# Fitting a nanobody to a cold-shock protein

The surface this nanobody covers is a sheet of exposed phenylalanines, bordered by lysines and aspartates. It belongs to a member of the cold-shock DNA-binding protein family.

Target sequence: MATGIVKFFAQDKGFGFITPDAGGPDVFVHISAIGTGSPLQDGQKVSYDVGQDRKTGKSKAENVAVLR

Starting nanobody: QVQLVESGGGMVQPGGSLRLSCAASGFTETVVGYSWVRRAPGKGPEWVSTISDSGGRISYADSVKGRFTISRDNAKNTLYLQMNSLKPEDTALYYCTANTYRIIGGGLYASSYWGQGTQVTVSS

Co-folded model of the target and the binder:
Amino acid sequence: MATGIVKFFAQDKGFGFITPDAGGPDVFVHISAIGTGSPLQDGQKVSYDVGQDRKTGKSKAENVAVLR
Amino acid sequence: QVQLVESGGGMVQPGGSLRLSCAASGFTETVVGYSWVRRAPGKGPEWVSTISDSGGRISYADSVKGRFTISRDNAKNTLYLQMNSLKPEDTALYYCTANTYRIIGGGLYASSYWGQGTQVTVSS
Repeated sequence: MATGIVKFFAQDKGFGFITPDAGGPDVFVHISAIGTGSPLQDGQKVSYDVGQDRKTGKSKAENVAVLR
Repeated sequence: QVQLVESGGGMVQPGGSLRLSCAASGFTETVVGYSWVRRAPGKGPEWVSTISDSGGRISYADSVKGRFTISRDNAKNTLYLQMNSLKPEDTALYYCTANTYRIIGGGLYASSYWGQGTQVTVSS
């Protein structure tokens, strides 16, 4: 489980990026990984698990939840 | 080859102003947006501001709202951050970043690009 800040979320495209609190590369998030199914907003604090996109091999966020 | 090159950092007194620039080039993918992210000494990265590729959506961290302005000159492909009313807590290495995507075989392929950063120091 990791934490970060939503860098932006392109609502019309259904994806965005998270800046990890611990540093390192931005983490991709697709709307399907968000438990509520709702778009994220820029600057939201989130928790997530780091998974791997099977097609690209790149990291992606899973089980994304908005924090206070 | 994608390049993001920041400039405009320096030393200023509290209450001063600086304008950061980021020259962007070499993108072959669709750019979704540009952001400024800063890293203060001994701290993790802090998101500062984002502007969409079209310029139609702009957002700021609460800590900088009303003091910082993000903008982009599409003709020059240059991102700016106008920083006013600077405080010692704004001292950090400021990174220009960009996020892109493309669709390959029904899958969405996204990338993140970061510049080297430009130092901003606010002190008496």

Every structure and binding outcome here is computed rather than measured. Numbering runs sequentially along each chain, without an antibody scheme. Each design makes one or more swaps in the incumbent, the best nanobody so far; CDR1, CDR2 and CDR3 are its binding loops.

## Design 1: Thr100→Phe

What does an aromatic ring do at this CDR3 position?

Prediction: Computed binding goes up with Thr100→Phe. Like threonine, the ring only grazes target Phe17. Elsewhere, binder Ser35 and Ser112 gain hydrogen bonds to target Lys7, and binder Trp114 gains one to target Asp26, so the benefit may be indirect. The swap is carried forward.

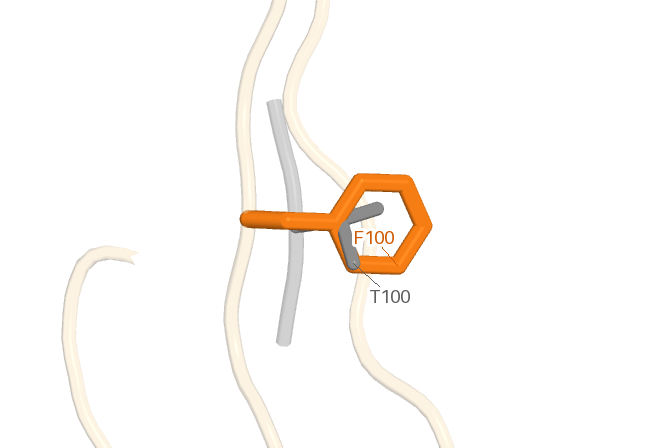
Thr100→Phe, with the old side chain gray and the new one orange; target residues, blue in close-ups, are too distant to appear here. These views use one predicted model apiece and draw its polar contacts as dashes; the description keeps to bonds found in a majority of the models.

## Design 2: Ser54→Gly

What follows from removing this small CDR2 side chain?

Prediction: Ser54→Gly scores far below the incumbent in silico. Serine has no lasting contact with the target, yet the variant cannot be placed reliably. The contacts do not explain this result. Ser54 stays.

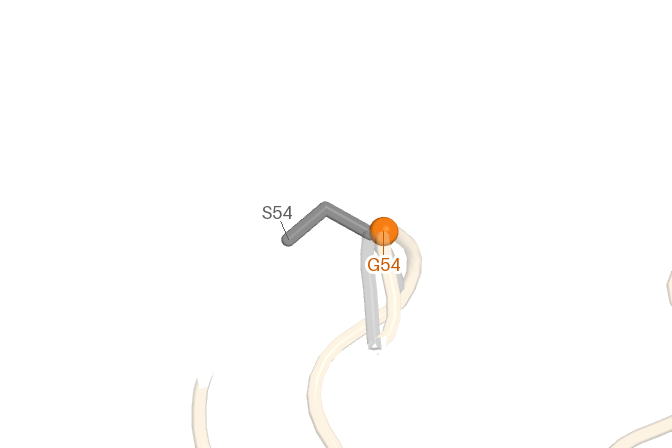
Ser54→Gly overlaid on the incumbent's pose, with no target residue near enough to draw.

## Design 3: Gly33→Glu

How does glutamate fare in place of this CDR1 glycine?

Prediction: Gly33→Glu is predicted to bind much worse and is dropped. Glycine lightly brushes target Phe8, whereas the variant has no dependable bound arrangement. There may be too little room for a side chain here.

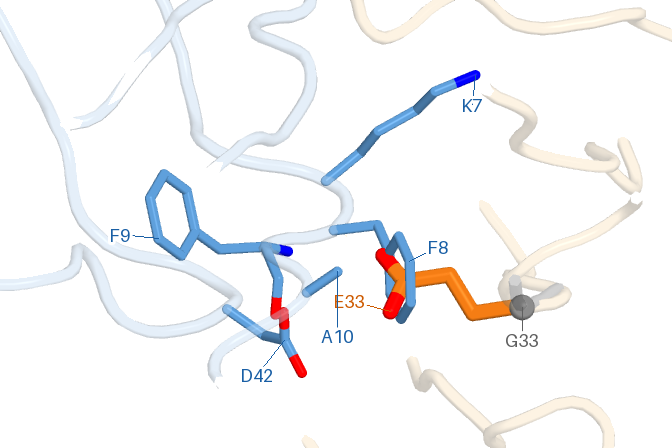
Gly33→Glu overlaid on the incumbent's pose, near target Lys7, Phe8 and Phe9.

## Design 4: Val32→Ile, Asn99→Leu, Tyr101→Leu

What happens with these branched hydrophobic residues in CDR1 and CDR3?

Prediction: The three swaps make the modelled interaction far weaker. In the incumbent, Val32 and Tyr101 both lie against target Lys13 and Phe15, while Asn99 hydrogen-bonds to target Lys7 and touches Phe8 and Phe17. The variant finds no convincing fit. Leucine cannot supply asparagine's side-chain hydrogen bond, but blame cannot be assigned to one swap. None is kept.

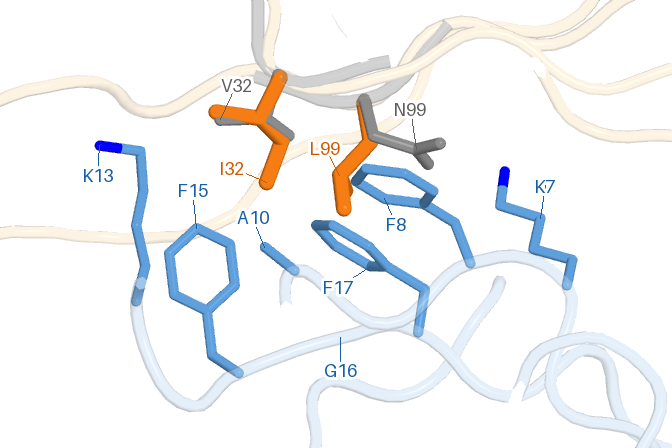
Asn99→Leu and Val32→Ile overlaid on the incumbent's pose, near target Lys7, Phe8, Phe15 and Phe17.

## Design 5: Arg57→Tyr

How does tyrosine compare with arginine in CDR2?

Prediction: Computed binding goes down sharply with Arg57→Tyr. Arginine forms a salt bridge with target Asp42 and a hydrogen bond to the backbone of target Phe9. With tyrosine the binding geometry is uncertain, plausibly because a neutral ring cannot replace the charge pair. Arg57 stays.

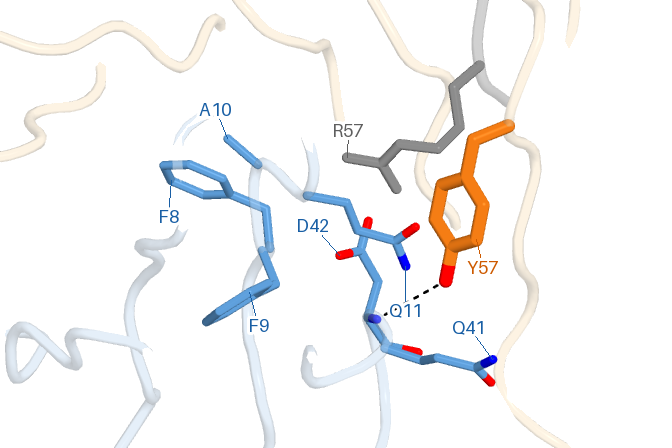
Arg57→Tyr with target Phe9, Gln11, Gln41 and Asp42.

## Design 6: Tyr101→Thr

What comes of trading this CDR3 ring for a short side chain?

Prediction: Tyr101→Thr underperforms heavily in silico. Tyrosine rests against target Lys13 and Phe15, and the variant has no trustworthy placement. Threonine retains a hydroxyl but probably lacks the reach and flat surface to cover them. Tyr101 stays.

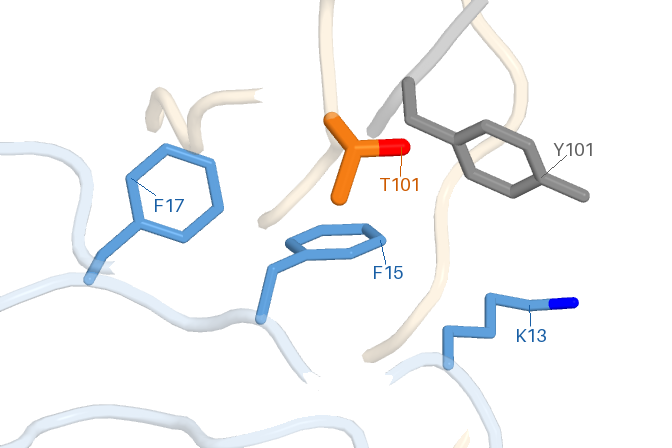
Tyr101→Thr overlaid on the incumbent's pose, near target Lys13, Phe15 and Phe17.

## Design 7: Ser35→Gly

What does glycine do in place of this CDR1 serine?

Prediction: Ser35→Gly is predicted to bind better. Serine's hydrogen bond to the backbone of target Lys7 disappears, and glycine makes no stable contact. Binder Thr50 shifts its hydrogen bond from that backbone to target Asp42, binder Trp47 loses contact with target Lys7, and binder Pro45 meets target Ile5. A small resettling of the interface may explain the gain. Gly35 joins Phe100 in the incumbent.

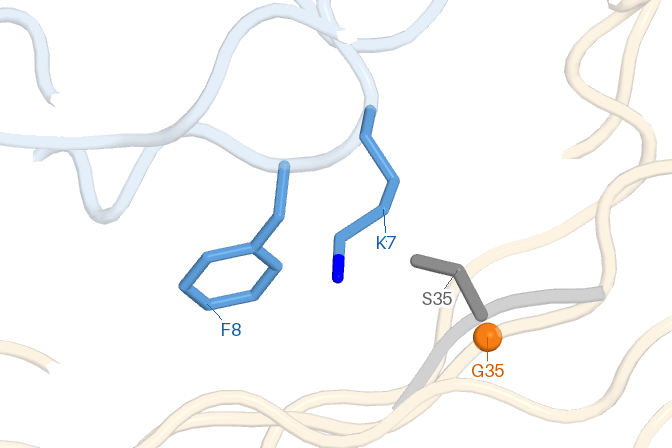
Ser35→Gly with target Lys7 and Phe8.

## Design 8: Ser54→Gly, Gly107→Glu

What happens when CDR2 gains a glycine and CDR3 an acid?

Prediction: The modelled interaction gets stronger with this pair. Binder Gly107 only skims target Lys55, whereas Glu107 forms a salt bridge with that loop residue. Binder position 54 has no persistent contact either way. The charge pair is the likelier cause, since Ser54→Gly alone fares poorly in an earlier background, but Glu107 is not tested separately. Both are carried forward.

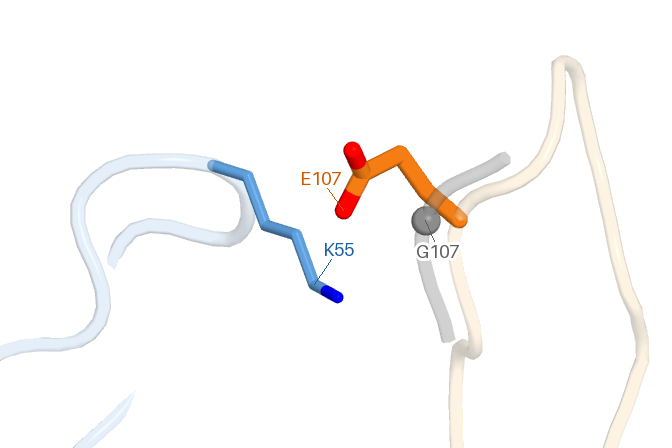
Gly107→Glu with target Lys55.

## Design 9: Val32→Ala, Gly35→Ser, Phe100→Thr

How does trimming a CDR1 valine combine with restoring two starting residues?

Prediction: This trio outperforms the incumbent in silico and replaces it. Binder Ala32 keeps valine's contact with target Phe8 but gives up Lys13 and Phe15. Binder Ser35 regains its bond to the target Lys7 backbone, and position 100 still only brushes target Phe15. Binder Asn99 adds packing against target Phe17, and Ser59 replaces Thr50 in hydrogen-bonding to target Asp42.

No single swap can be credited. Two earlier gains are reversed here, suggesting that their value depends on the surrounding sequence.

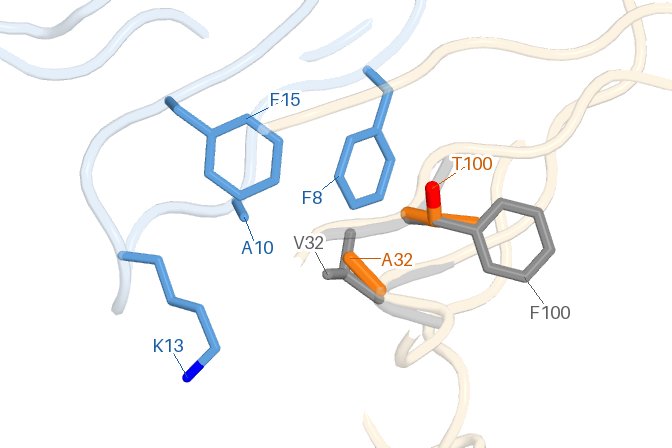
Val32→Ala and Phe100→Thr with target Phe8, Ala10, Lys13 and Phe15.

## Design 10: Ser59→Thr, Tyr101→Leu

What do threonine in CDR2 and leucine in CDR3 do together?

Prediction: The pair sends computed binding far down and is discarded. In the incumbent, Ser59 hydrogen-bonds to target Asp42 and Tyr101 covers target Lys13 and Phe15. No credible complex emerges for the variant. Losing the ring is a reasonable suspect given Tyr101→Thr, though Thr59 may contribute.

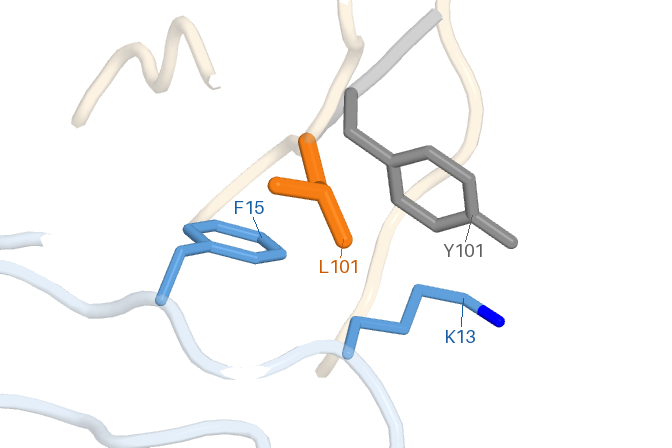
Tyr101→Leu overlaid on the incumbent's pose, near target Lys13 and Phe15.

## Design 11: Asn99→Tyr, Leu108→Trp, Ser112→Lys

How does CDR3 respond to three larger side chains?

Prediction: Together these swaps are predicted to bind far worse. Binder Asn99 and Ser112 both hydrogen-bond to target Lys7, while Leu108 leans on target Phe15. The variant's position is unresolved. Crowding, or a new positive charge near target Lys7, could be responsible. The incumbent stands.

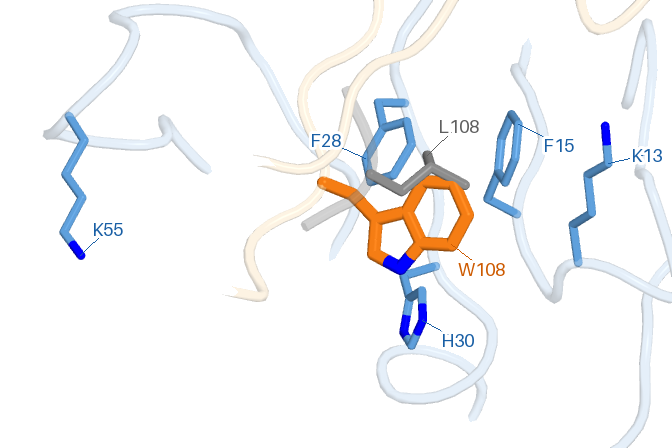
Leu108→Trp with target Phe15, Phe28, His30 and Lys55.

## Design 12: Gly33→Trp

What does a large aromatic residue do at this CDR1 site?

Prediction: Gly33→Trp makes the modelled interaction much weaker. Glycine sits just within reach of target Phe8, and with tryptophan no reliable fit is found. Since glutamate fares similarly, the site probably needs glycine's small size or backbone freedom. Gly33 stays.

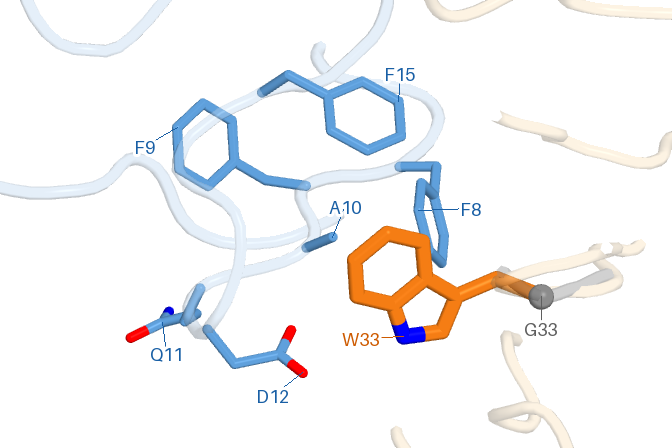
Gly33→Trp overlaid on the incumbent's pose, near target Phe8, Phe9, Ala10 and Phe15.

## Design 13: Ser59→Lys, Thr97→Met, Ser112→Met

What if long side chains replace three hydroxyl-bearing residues in CDR2 and CDR3?

Prediction: The combination scores far below the incumbent in silico and is dropped. All three original residues make hydrogen bonds: Ser59 to target Asp42, Thr97 to target Lys7, and Ser112 to target Lys7 and Asp26. The variant lacks a clear binding mode. Lost bonds and added bulk are both plausible causes.

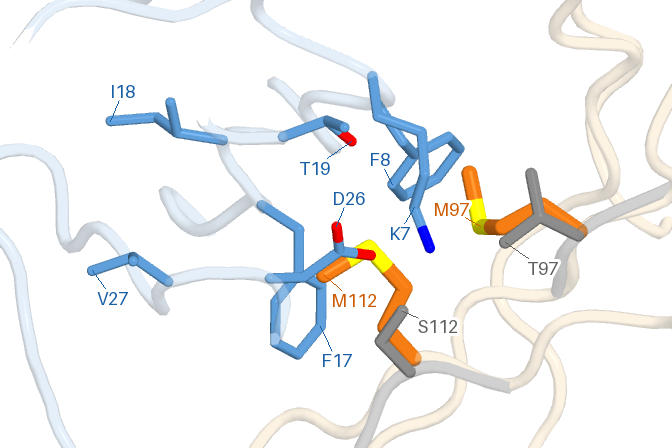
Ser112→Met and Thr97→Met overlaid on the incumbent's pose, near target Lys7, Phe17, Thr19 and Asp26.

## Design 14: Thr100→Val

What follows when a methyl replaces this CDR3 hydroxyl?

Prediction: Computed binding is about level with Thr100→Val. Both similarly shaped residues make only glancing contact with target Phe15, so the hydroxyl appears to matter little. The incumbent keeps Thr100.

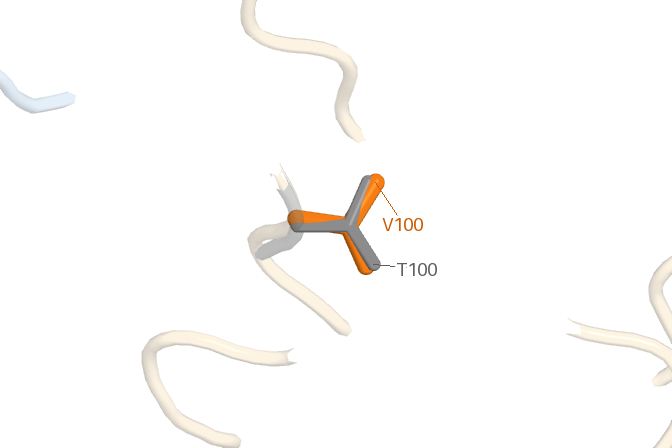
Thr100→Val, with no target residue near enough to draw.

## Design 15: Leu108→Asp, Ser112→Phe

How do an acid and a ring fare at these CDR3 positions?

Prediction: The two swaps underperform by a wide margin in silico. Binder Leu108 contacts target Phe15, and Ser112 bonds to target Lys7 and Asp26; the variant's contacts cannot be assigned with confidence. Putting charge against a ring, and a ring among charges, may mismatch both sites. Neither swap is kept.

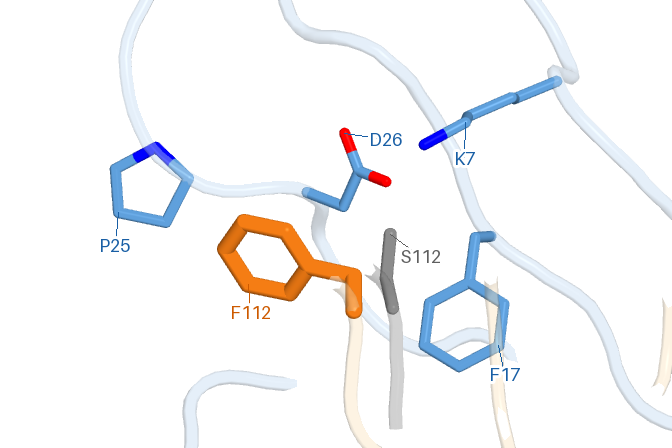
Ser112→Phe with target Lys7, Phe17, Pro25 and Asp26.

## Design 16: Ala110→Phe, Ser112→Asp

What happens with the ring at CDR3 position 110 and the acid at 112?

Prediction: This pair is predicted to bind much worse and is discarded. Binder Ala110 nestles against target Phe15, Phe17 and Phe28, while Phe110 touches only the latter two. Binder Asp112 loses serine's bond to target Lys7 and, although it bonds to the backbone of target Asp26, brings two negative charges together. Binder Ser35 also loses its bond to target Lys7. Repulsion and poorer fit may both contribute.

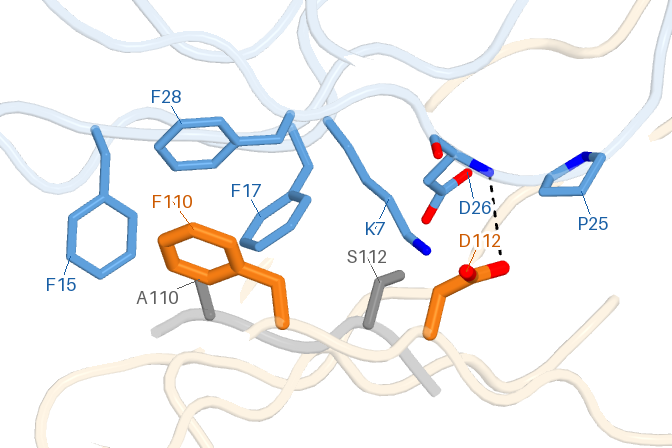
Ala110→Phe and Ser112→Asp with target Lys7, Phe15, Phe17, Asp26 and Phe28.

## Design 17: Ser35→Glu

What does a negative charge do at this CDR1 position?

Prediction: Ser35→Glu leaves the modelled interaction about as strong as before. Glutamate trades serine's bond to the target Lys7 backbone for a salt bridge with that lysine, and packs against it and target Phe8. However, binder Arg57, Ser59 and Thr97 lose hydrogen bonds to target Phe9, Asp42 and Lys7, respectively. Gains and losses seem to cancel, and Ser35 stays.

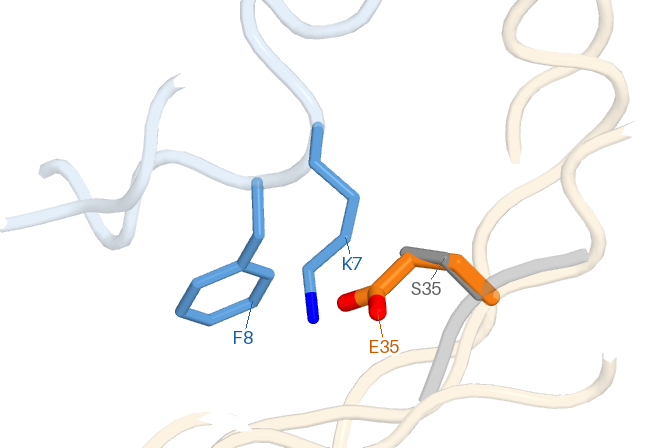
Ser35→Glu with target Lys7 and Phe8.

## Design 18: Ala110→Ser

What comes of adding a hydroxyl to this CDR3 alanine?

Prediction: Computed binding goes down steeply with Ala110→Ser. Of target Phe15, Phe17 and Phe28, serine retains only Phe17. Its backbone gains a hydrogen bond to target Lys58, but binder Leu108 loses its backbone bond to target Lys55. The aromatic patch probably prefers a nonpolar methyl group. Ala110 stays.

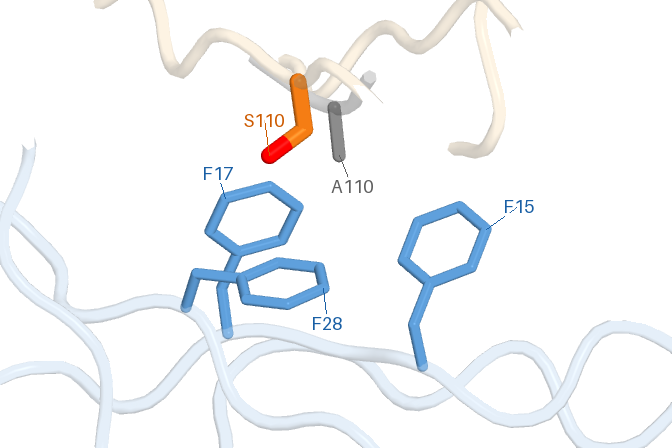
Ala110→Ser with target Phe15, Phe17 and Phe28.

## The resulting nanobody: Val32→Ala, Ser54→Gly, Gly107→Glu

Design 9 is the best overall. It differs from the start by these three swaps, is predicted to bind far better, and has a confidently modelled interface.

Final sequence: QVQLVESGGGMVQPGGSLRLSCAASGFTETVAGYSWVRRAPGKGPEWVSTISDGGGRISYADSVKGRFTISRDNAKNTLYLQMNSLKPEDTALYYCTANTYRIIGGELYASSYWGQGTQVTVSS

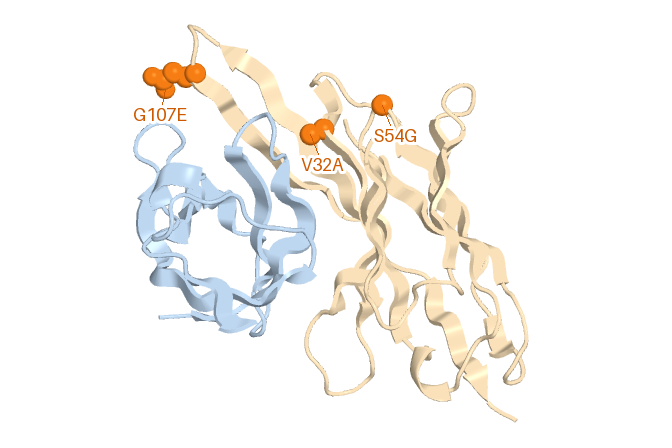
The final complex, with the target pale blue, the binder pale orange and side chains that differ from the start as orange spheres.

## What this target wants from a binder

The predictions favor close, nonpolar cover for the target's phenylalanines: a small Ala110 against target Phe15, Phe17 and Phe28, Leu108 against target Phe15, and an aromatic Tyr101 across target Lys13 and Phe15. Framework residues Pro45, Trp47 and Trp114 extend the interface, though no swap tests them.

Around that patch, they favor short polar side chains, with binder Thr97, Asn99 and Ser112 bonding to target Lys7, Ser112 also to target Asp26, and Ser59 to target Asp42. Opposite charges appear to suit the target's loops, where binder Arg57 pairs with target Asp42 and binder Glu107 with target Lys55.

Binder positions 35 and 100 tolerate some variety. The predictions argue against giving Gly33 a large side chain, replacing Arg57 with tyrosine, removing the Tyr101 ring or making Ala110 polar. Bulky or charged residues at binder position 112 also look unfavorable, although they appear only alongside other swaps.